Designing a minibinder against a YrhC-like protein

The target is a YrhC-like protein from Bacillaceae.

Target sequence: MDAKELQAKIQDYTRYAMILTTVSAFLYIGVAFQHAGKEALQIYTMMGTTVIMLSGAVFFVLRARKLKKLMQEQDD

Starting binder: EEEEEEEEERELNRFLRSYLEHQKAILRKTAERIEAEAAAARARGEPPPEEERIVAILVEIGRVHVALDEELIELL

Folding the sequences together gives this model.
């Protein structure tokens, strides 16, 4: 895998993670304003979905960081 | 030309950094509000155990989310 392909993957993973954090941000803000007035099941469902989205974002961030470190090692 | 595509990507990344900074700020303020409301409830004496658990989870989700936004800004 050459350096251009690595850079493209790093950008893709970063952008995938940003999409997931954006969805997570809307859910988080929604839960924060609504948790006092909603049923417990509904609130735990919204928090669970937020956590799943953030877990996906973590996965893509870690992939992007790993590829960035590999690129830096190749240049050295 | 590839030069025009590279310039568009740089402009997009600058926009995305600004977007992530705003998202991070909103998430910090939201988490601070949740903590302040919880502190006020504790000062009144007796928050329900279920509400304390929801607040603790929401605070931790907010901290993870802000950390991810910071990592994404550095990847851009």
């Amino acid at each position: 895998m050459d350096a251009k392909e690595l850079q493209a993957k790093i950008q893709d993973y970063t952008r995938y993670a940003m999409i997931l954090t954006t969805v997570s941000a809307f859910l988080y803000i929604g839960v924060a304003f609504q948790h006092a007035g909603k049923e417990a099941l509904q609130i735990y469902t919204m928090m669970g979905t937020t956590v799943i989205m953030l877990s996906g974002a973590v996965f893509f961030v870690l992939r992007a960081r790993k590829l960035k470190k590999l690129m830096q090692e190749q240049d050295d | 030309e590839e030069e025009e595509e590279e310039e568009e990507e740089r402009e997009l990344n600058r926009f995305l950094r600004s977007y992530l900074e705003h998202q991070k700020a909103i998430l910090r303020k939201t988490a601070e509000r949740i903590e302040a409301e919880a502190a006020a409830a504790r000062a009144r004496g007796e928050p329900p155990p279920e509400e304390e658990r929801i607040v603790a989870i929401l605070v931790e989700i907010g901290r993870v989310h802000v950390a991810l936004d910071e990592e994404l800004i550095e990847l851009l």

Every structure and outcome here is a computed view of the interface, and none has been measured in a lab.

Round 1 tries R33->G + E51->L + L72->I in the binder, and predicted binding stays about the same. G33 in helix 1 gives up target F33, L51 in helix 2 drops a hydrogen bond to target H35, and I72 keeps target A17, M18 and V61 but loses T14. Those lost contacts seem dispensable, though a new salt bridge from binder E9 to target R15 may compensate. The starting design stays.

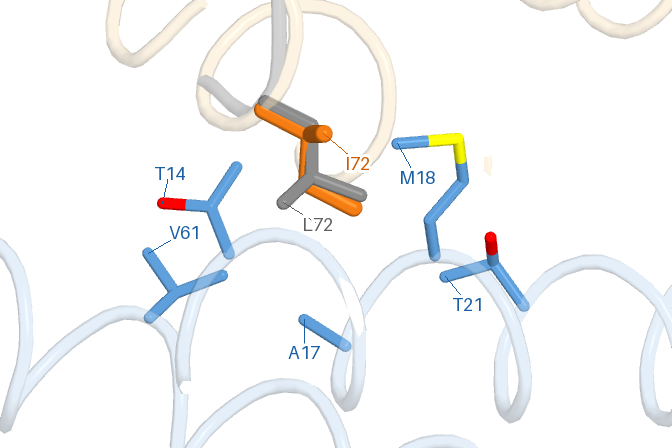
L72->I near target A17, M18 and V61, with the old side chain gray, the new one orange and target residues blue. Throughout, dashed lines are the polar contacts of just the one model drawn; some don't hold up in repeat predictions, and the text doesn't count them.

Round 2, L68->I + E71->R + L75->Y, underperforms badly in silico. The original leucines, late in helix 2, cover a patch including target L54, V58, V61 and A64, while E71 pairs with target R65. The variant cannot be placed reliably, so repulsion between the two arginines is only a guess.

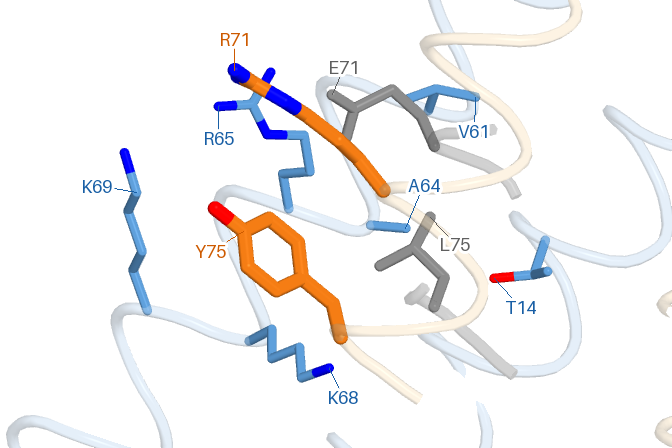
L75->Y + E71->R overlaid on the earlier pose, near target V61, A64 and R65.

Round 3 brings E3->P + Y19->F + R33->G + H65->N, which is predicted to bind more tightly. In helix 2, N65 keeps histidine's hydrogen bonds to target S24 and the target T21 backbone, and adds one to the backbone of target A25. The compact amide may fit closer against that helix. F19 trades a hydrogen bond to target T22 for simple contact, G33 loses target F33, and position 3 stays off the interface. Binder Q23 and D69 gain hydrogen bonds to target T22 and T21, respectively. The swaps share the credit and all carry forward.

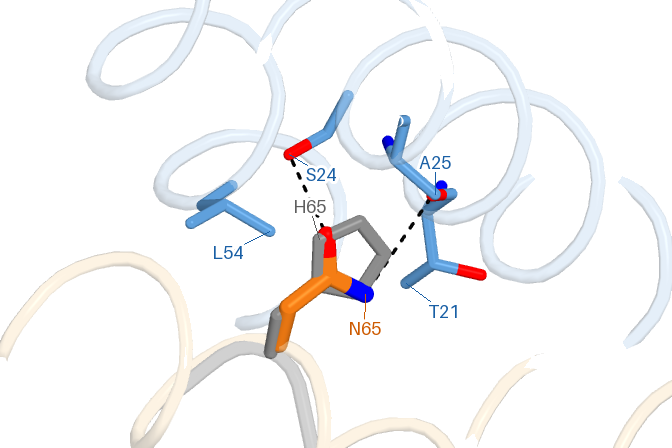
H65->N beside target T21, S24, A25 and L54.

Round 4, L12->E + L16->N + P48->D, outperforms the round 3 design in silico. In helix 1, L12 only grazes target R15, whereas E12 forms a salt bridge with it, a plausible source of the gain. N16 still rests against target M18, loop position 48 makes no lasting contact, and binder N13 gains a hydrogen bond to target Q11. This becomes the best design so far.

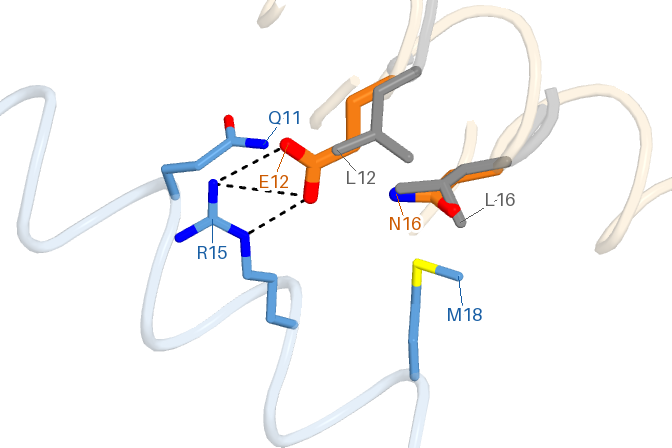
L16->N + L12->E with target Q11, R15 and M18.

With E9->N + E50->M + I61->T + L72->Y, round 5 is predicted to bind far more weakly. Binder I61 touches target Y28, M47, T50 and V51, but the smaller, polar threonine retains only Y28. Y72 hydrogen-bonds to target T21 and the target A17 backbone, while binder N65 loses its bonds to target T21 and S24. The bulky ring may shift helix 2.

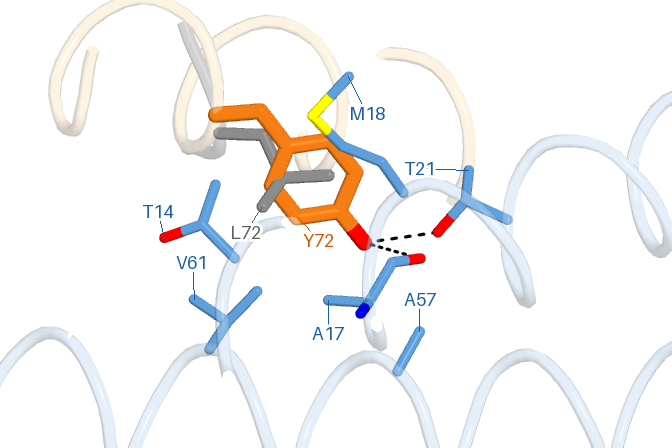
L72->Y among target A17, M18, T21 and V61.

Round 6 tests L58->E + V59->I + D69->E + L72->M and strongly underperforms in silico. E58 puts a charge beside hydrophobic target V31 and M47 and no longer nestles against target Y28, although its backbone bond survives. E69 loses the hydrogen bond to target T21, and M72 leaves target T14 and V61 for T21. Binder N65 also loses its bonds to the target backbone, so several causes are possible.

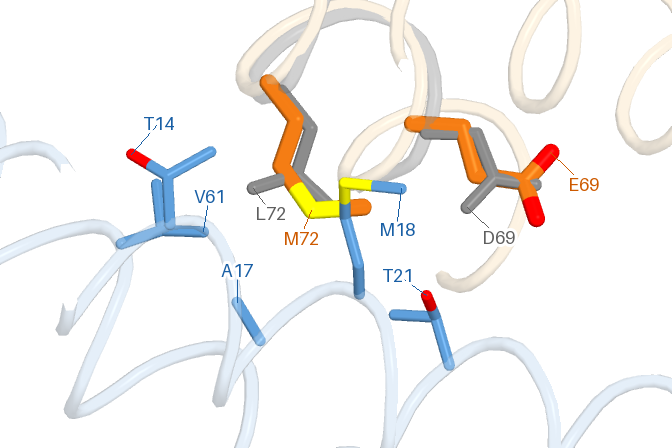
L72->M + D69->E near target A17, M18 and T21.

In round 7, I26->W + E71->T + L72->Y gives much weaker predicted binding. W26 in helix 1 reaches target F26 as well as I29, but T71 forfeits the salt bridge to target R65. Y72 again bonds to target T21 as binder N65 lets go of target T21 and S24. The repeat suggests that tyrosine here disturbs the polar network.

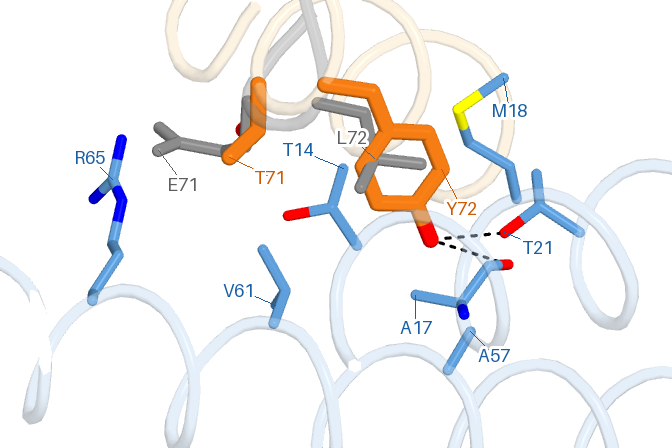
L72->Y + E71->T with target A17, T21, V61 and R65.

Round 8 combines I54->Y + V59->G + L76->E and underperforms by a wide margin in silico, with no dependable bound structure. Beforehand, I54 lies against target H35 and I43, and the terminal L76 against target T14. Tyrosine might crowd its site and glycine might loosen helix 2, but no contacts confirm either.

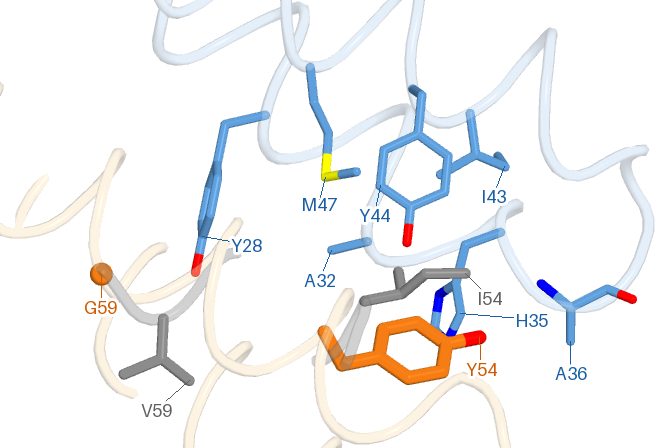
I54->Y + V59->G overlaid on the earlier pose, near target Y28, H35 and I43.

Round 9, E51->D + N65->V + L72->F, is expected to bind much more weakly. D51 keeps a hydrogen bond to target H35, and F72 exchanges target T14 for T21. V65 still touches target L54, but its hydrocarbon side chain cannot replace asparagine's bonds to target T21, S24 and A25, which is probably costly.

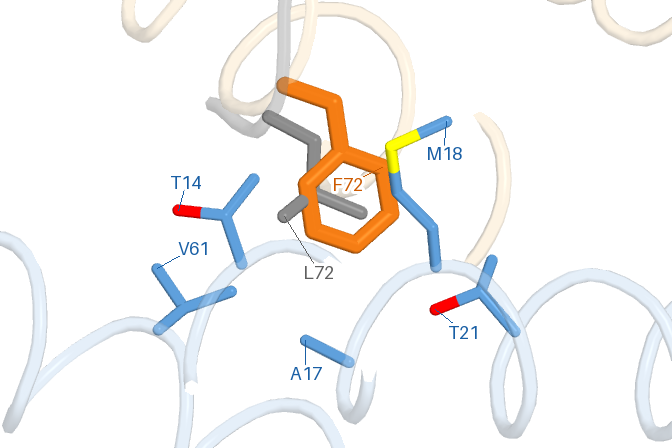
L72->F beside target A17, M18, T21 and V61.

Round 10 makes L27->E + V59->T, and the design performs about equally in silico. E27 in helix 1 lies against target A25 and Y28 as leucine does, perhaps using the nonpolar stem of its side chain. Position 59 loses only a glancing touch with target Y28. Gains and losses elsewhere appear to balance, and round 4 remains the best design so far.

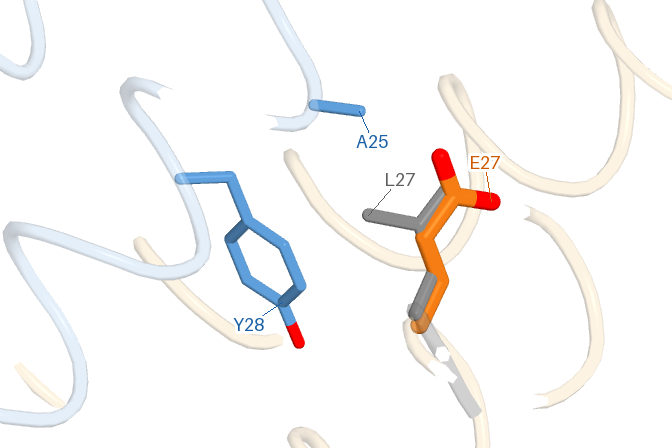
L27->E next to target A25 and Y28.

For round 11, A31->F + L68->M + L72->W, modelled binding is far weaker. F31 hardly reaches target Y28, much like alanine. M68 loses target T21 and L54, and W72 loses target M18. The larger side chains thus cover less of the target, which suggests a poor fit along this stretch of helix 2.

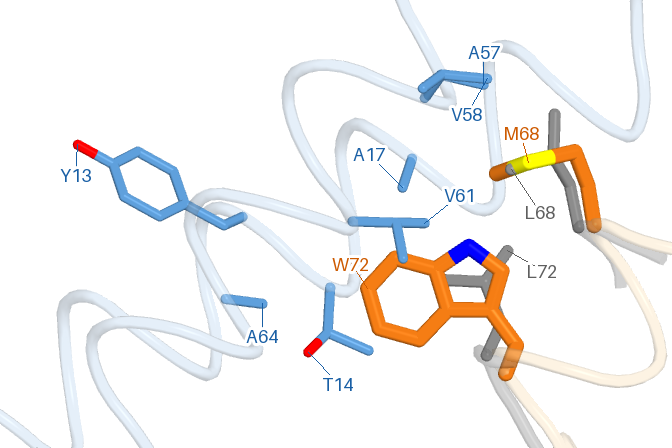
L72->W + L68->M among target T14, A17, A57, V58 and V61.

Round 12 introduces E51->P + D69->V and underperforms heavily in silico. Both swaps remove a hydrogen-bonding carboxylate from helix 2: position 51 loses target H35, and position 69 loses its bond to target T21. Binder N65 also releases the target backbone, hinting that D69 helps hold it in place.

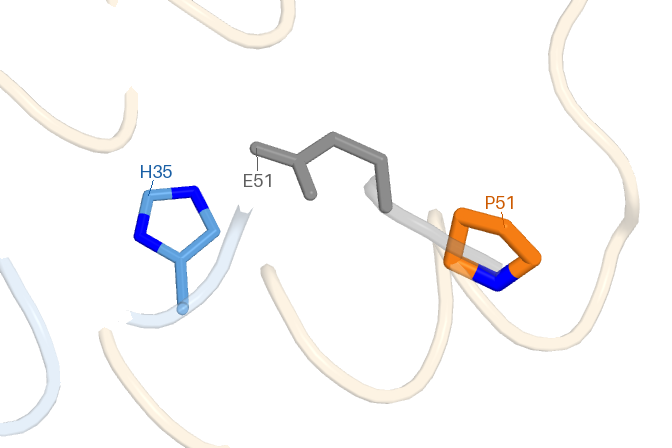
E51->P beside target H35.

Round 13, E9->Q + V59->I, leaves predicted binding essentially level. Q9 in helix 1 keeps contact with target Q11 and adds a hydrogen bond to target R15, while I59 skims target Y28 as valine does. An exposed bond at the rim may be worth little, since water competes for it. Neither swap is kept.

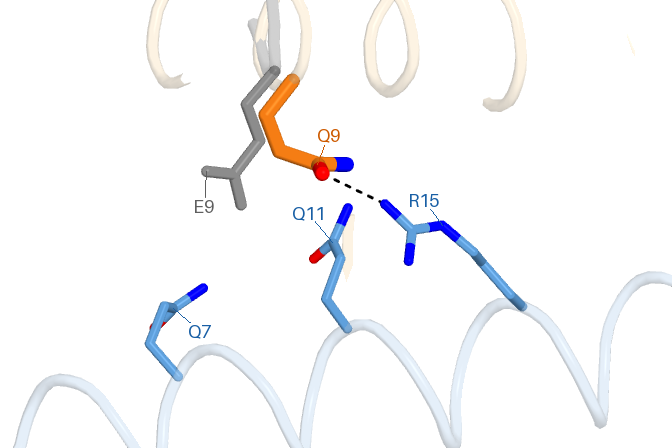
E9->Q with target Q7, Q11 and R15.

Round 14 tries E12->S + E50->Y + L72->F, which is predicted to bind far more weakly. S12 abandons the salt bridge with target R15. Y50 bonds to target H35 and the target A32 backbone, apparently displacing binder E51, and F72 loses target T14. This is another setback involving a large residue at 72, though never one tested alone.

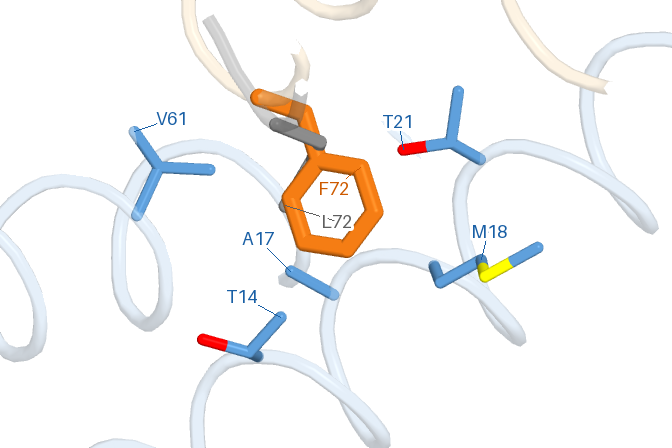
L72->F near target T14, A17, M18 and V61.

In round 15, E51->L + L72->V outperforms the round 4 design in silico. L51 leans on target H35, whose hydrogen bond passes to binder E37. V72 keeps only target A17 and M18, while binder I57 and L58 pick up target Y44 and A32, respectively. A smaller residue at 72 may let helix 2 settle better, although neither swap is isolated. Both join the best design so far.

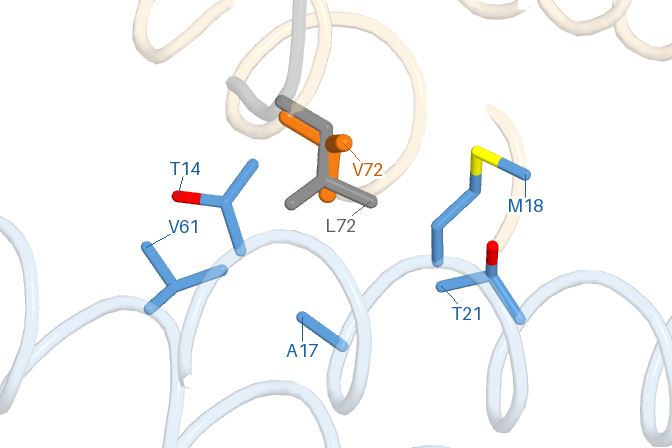
L72->V near target T14, A17, M18 and V61.

Round 16, E9->R + E12->N + F19->Y + L51->V, roughly ties with that design in silico and is set aside. Y19 regains a hydrogen bond to target T22 and touches target M18, and R9 stays against target Q11. Meanwhile N12 loses the salt bridge to target R15, and V51 scarcely reaches target H35. The bridge therefore looks dispensable in this combination.

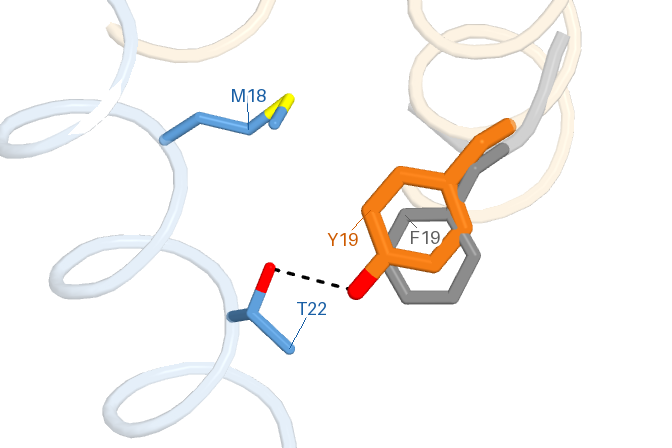
F19->Y beside target M18 and T22.

Round 17 applies E5->Q + E9->Q + L27->F + L75->P, and predicted binding is much weaker, with no trustworthy placement on the target. Before the swaps, L27 meets target A25 and Y28, and L75 spans target T14, V61, A64 and R65. Proline could fray the end of helix 2, and phenylalanine could crowd helix 1.

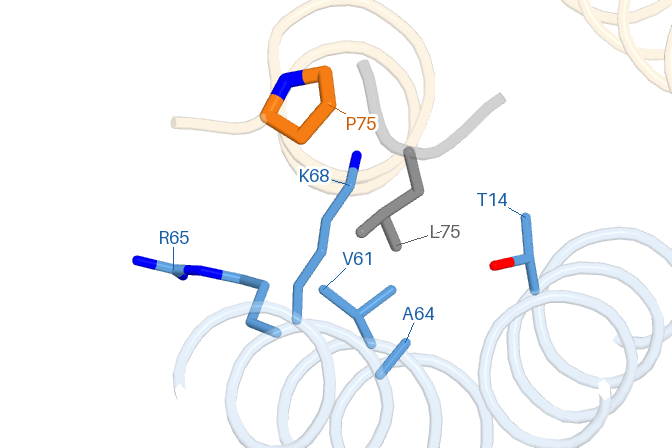
L75->P overlaid on the earlier pose, near target T14, V61, A64 and R65.

Round 18, E9->T + E12->A + I54->V + G62->T, underperforms sharply in silico. A12 cannot pair with target R15, and the shorter V54 only brushes target I43. T62 gains a hydrogen bond to target Y28, but binder L58 loses its backbone bond to that residue. Glycine may leave room that the target's ring needs.

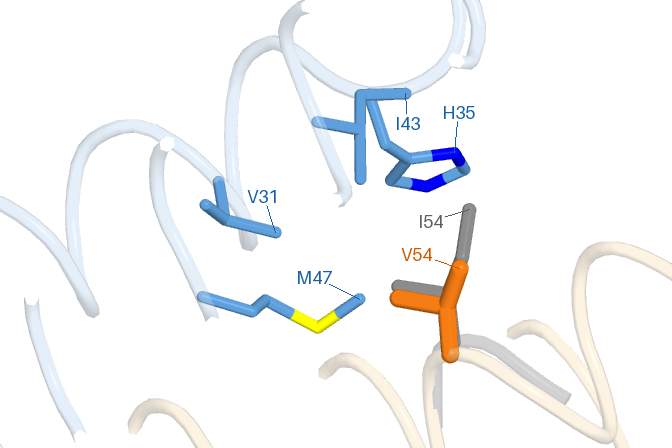
I54->V among target V31, H35, I43 and M47.

Round 19 tests N13->H + V59->Y + N65->H + L68->K, which is expected to bind far more weakly and yields no reliable complex. The swaps replace N13, bonded to target Q11, along with N65 and its polar network. Histidine at 65 is accommodated in the starting design, so a likelier culprit is lysine's charge where L68 meets hydrophobic target L54, A57 and V58.

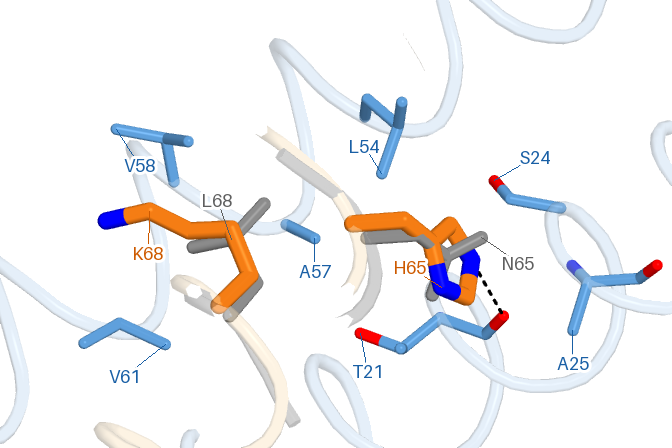
N65->H + L68->K overlaid on the earlier pose, near target T21, S24, L54 and V58.

The best design overall comes from round 15 and is predicted to bind far more tightly than the start, with a confidently modelled interface. It carries E3->P + L12->E + L16->N + Y19->F + R33->G + P48->D + E51->L + H65->N + L72->V.

Final binder: EEPEEEEEEREENRFNRSFLEHQKAILRKTAEGIEAEAAAARARGEPDPELERIVAILVEIGRVNVALDEEVIELL

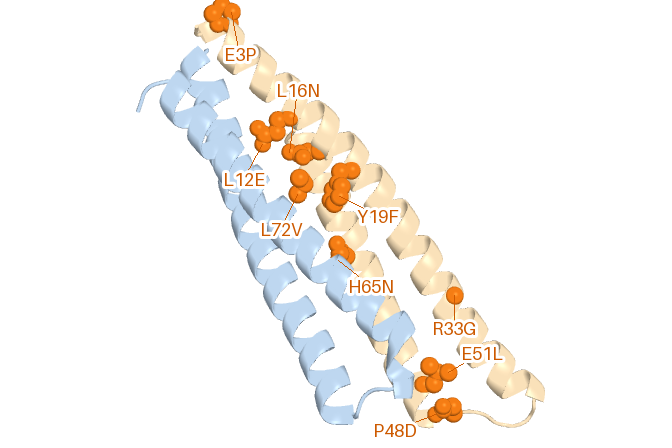
The final complex, with the target pale blue, the binder pale orange and side chains that differ from the start as orange spheres.

Against this target, the predictions favor an aliphatic face on helix 2. Binder I54, I57, L58 and I61 cover the region around target Y28, I43 and M47, while binder L68 and L75 follow the target helix from L54 to R65. Helix 1 adds F19, L20, I26 and L27 against the target's stretch from M18 to I29.

Within that oily surface, the predictions favor compact hydrogen-bonding groups: binder N65 and D69, supported by Q23, facing target T21, T22, S24 and A25. Binder position 72 does best with a small hydrophobic residue such as valine. At the edges, binder E12 and N13 complement target R15 and Q11, and binder E37 and L51 flank target H35, though these contacts appear more negotiable.

The changes to avoid, all judged in combination with other swaps, are aromatics or methionine at binder position 72, charges at 58 or 68, smaller residues at 54 or 61, proline or tyrosine at 75, loss of the acid at 71, and nonpolar replacements at 65 or 69. In these models, extra contacts rarely pay off when the hydrogen bonds of binder N65 are lost along the way.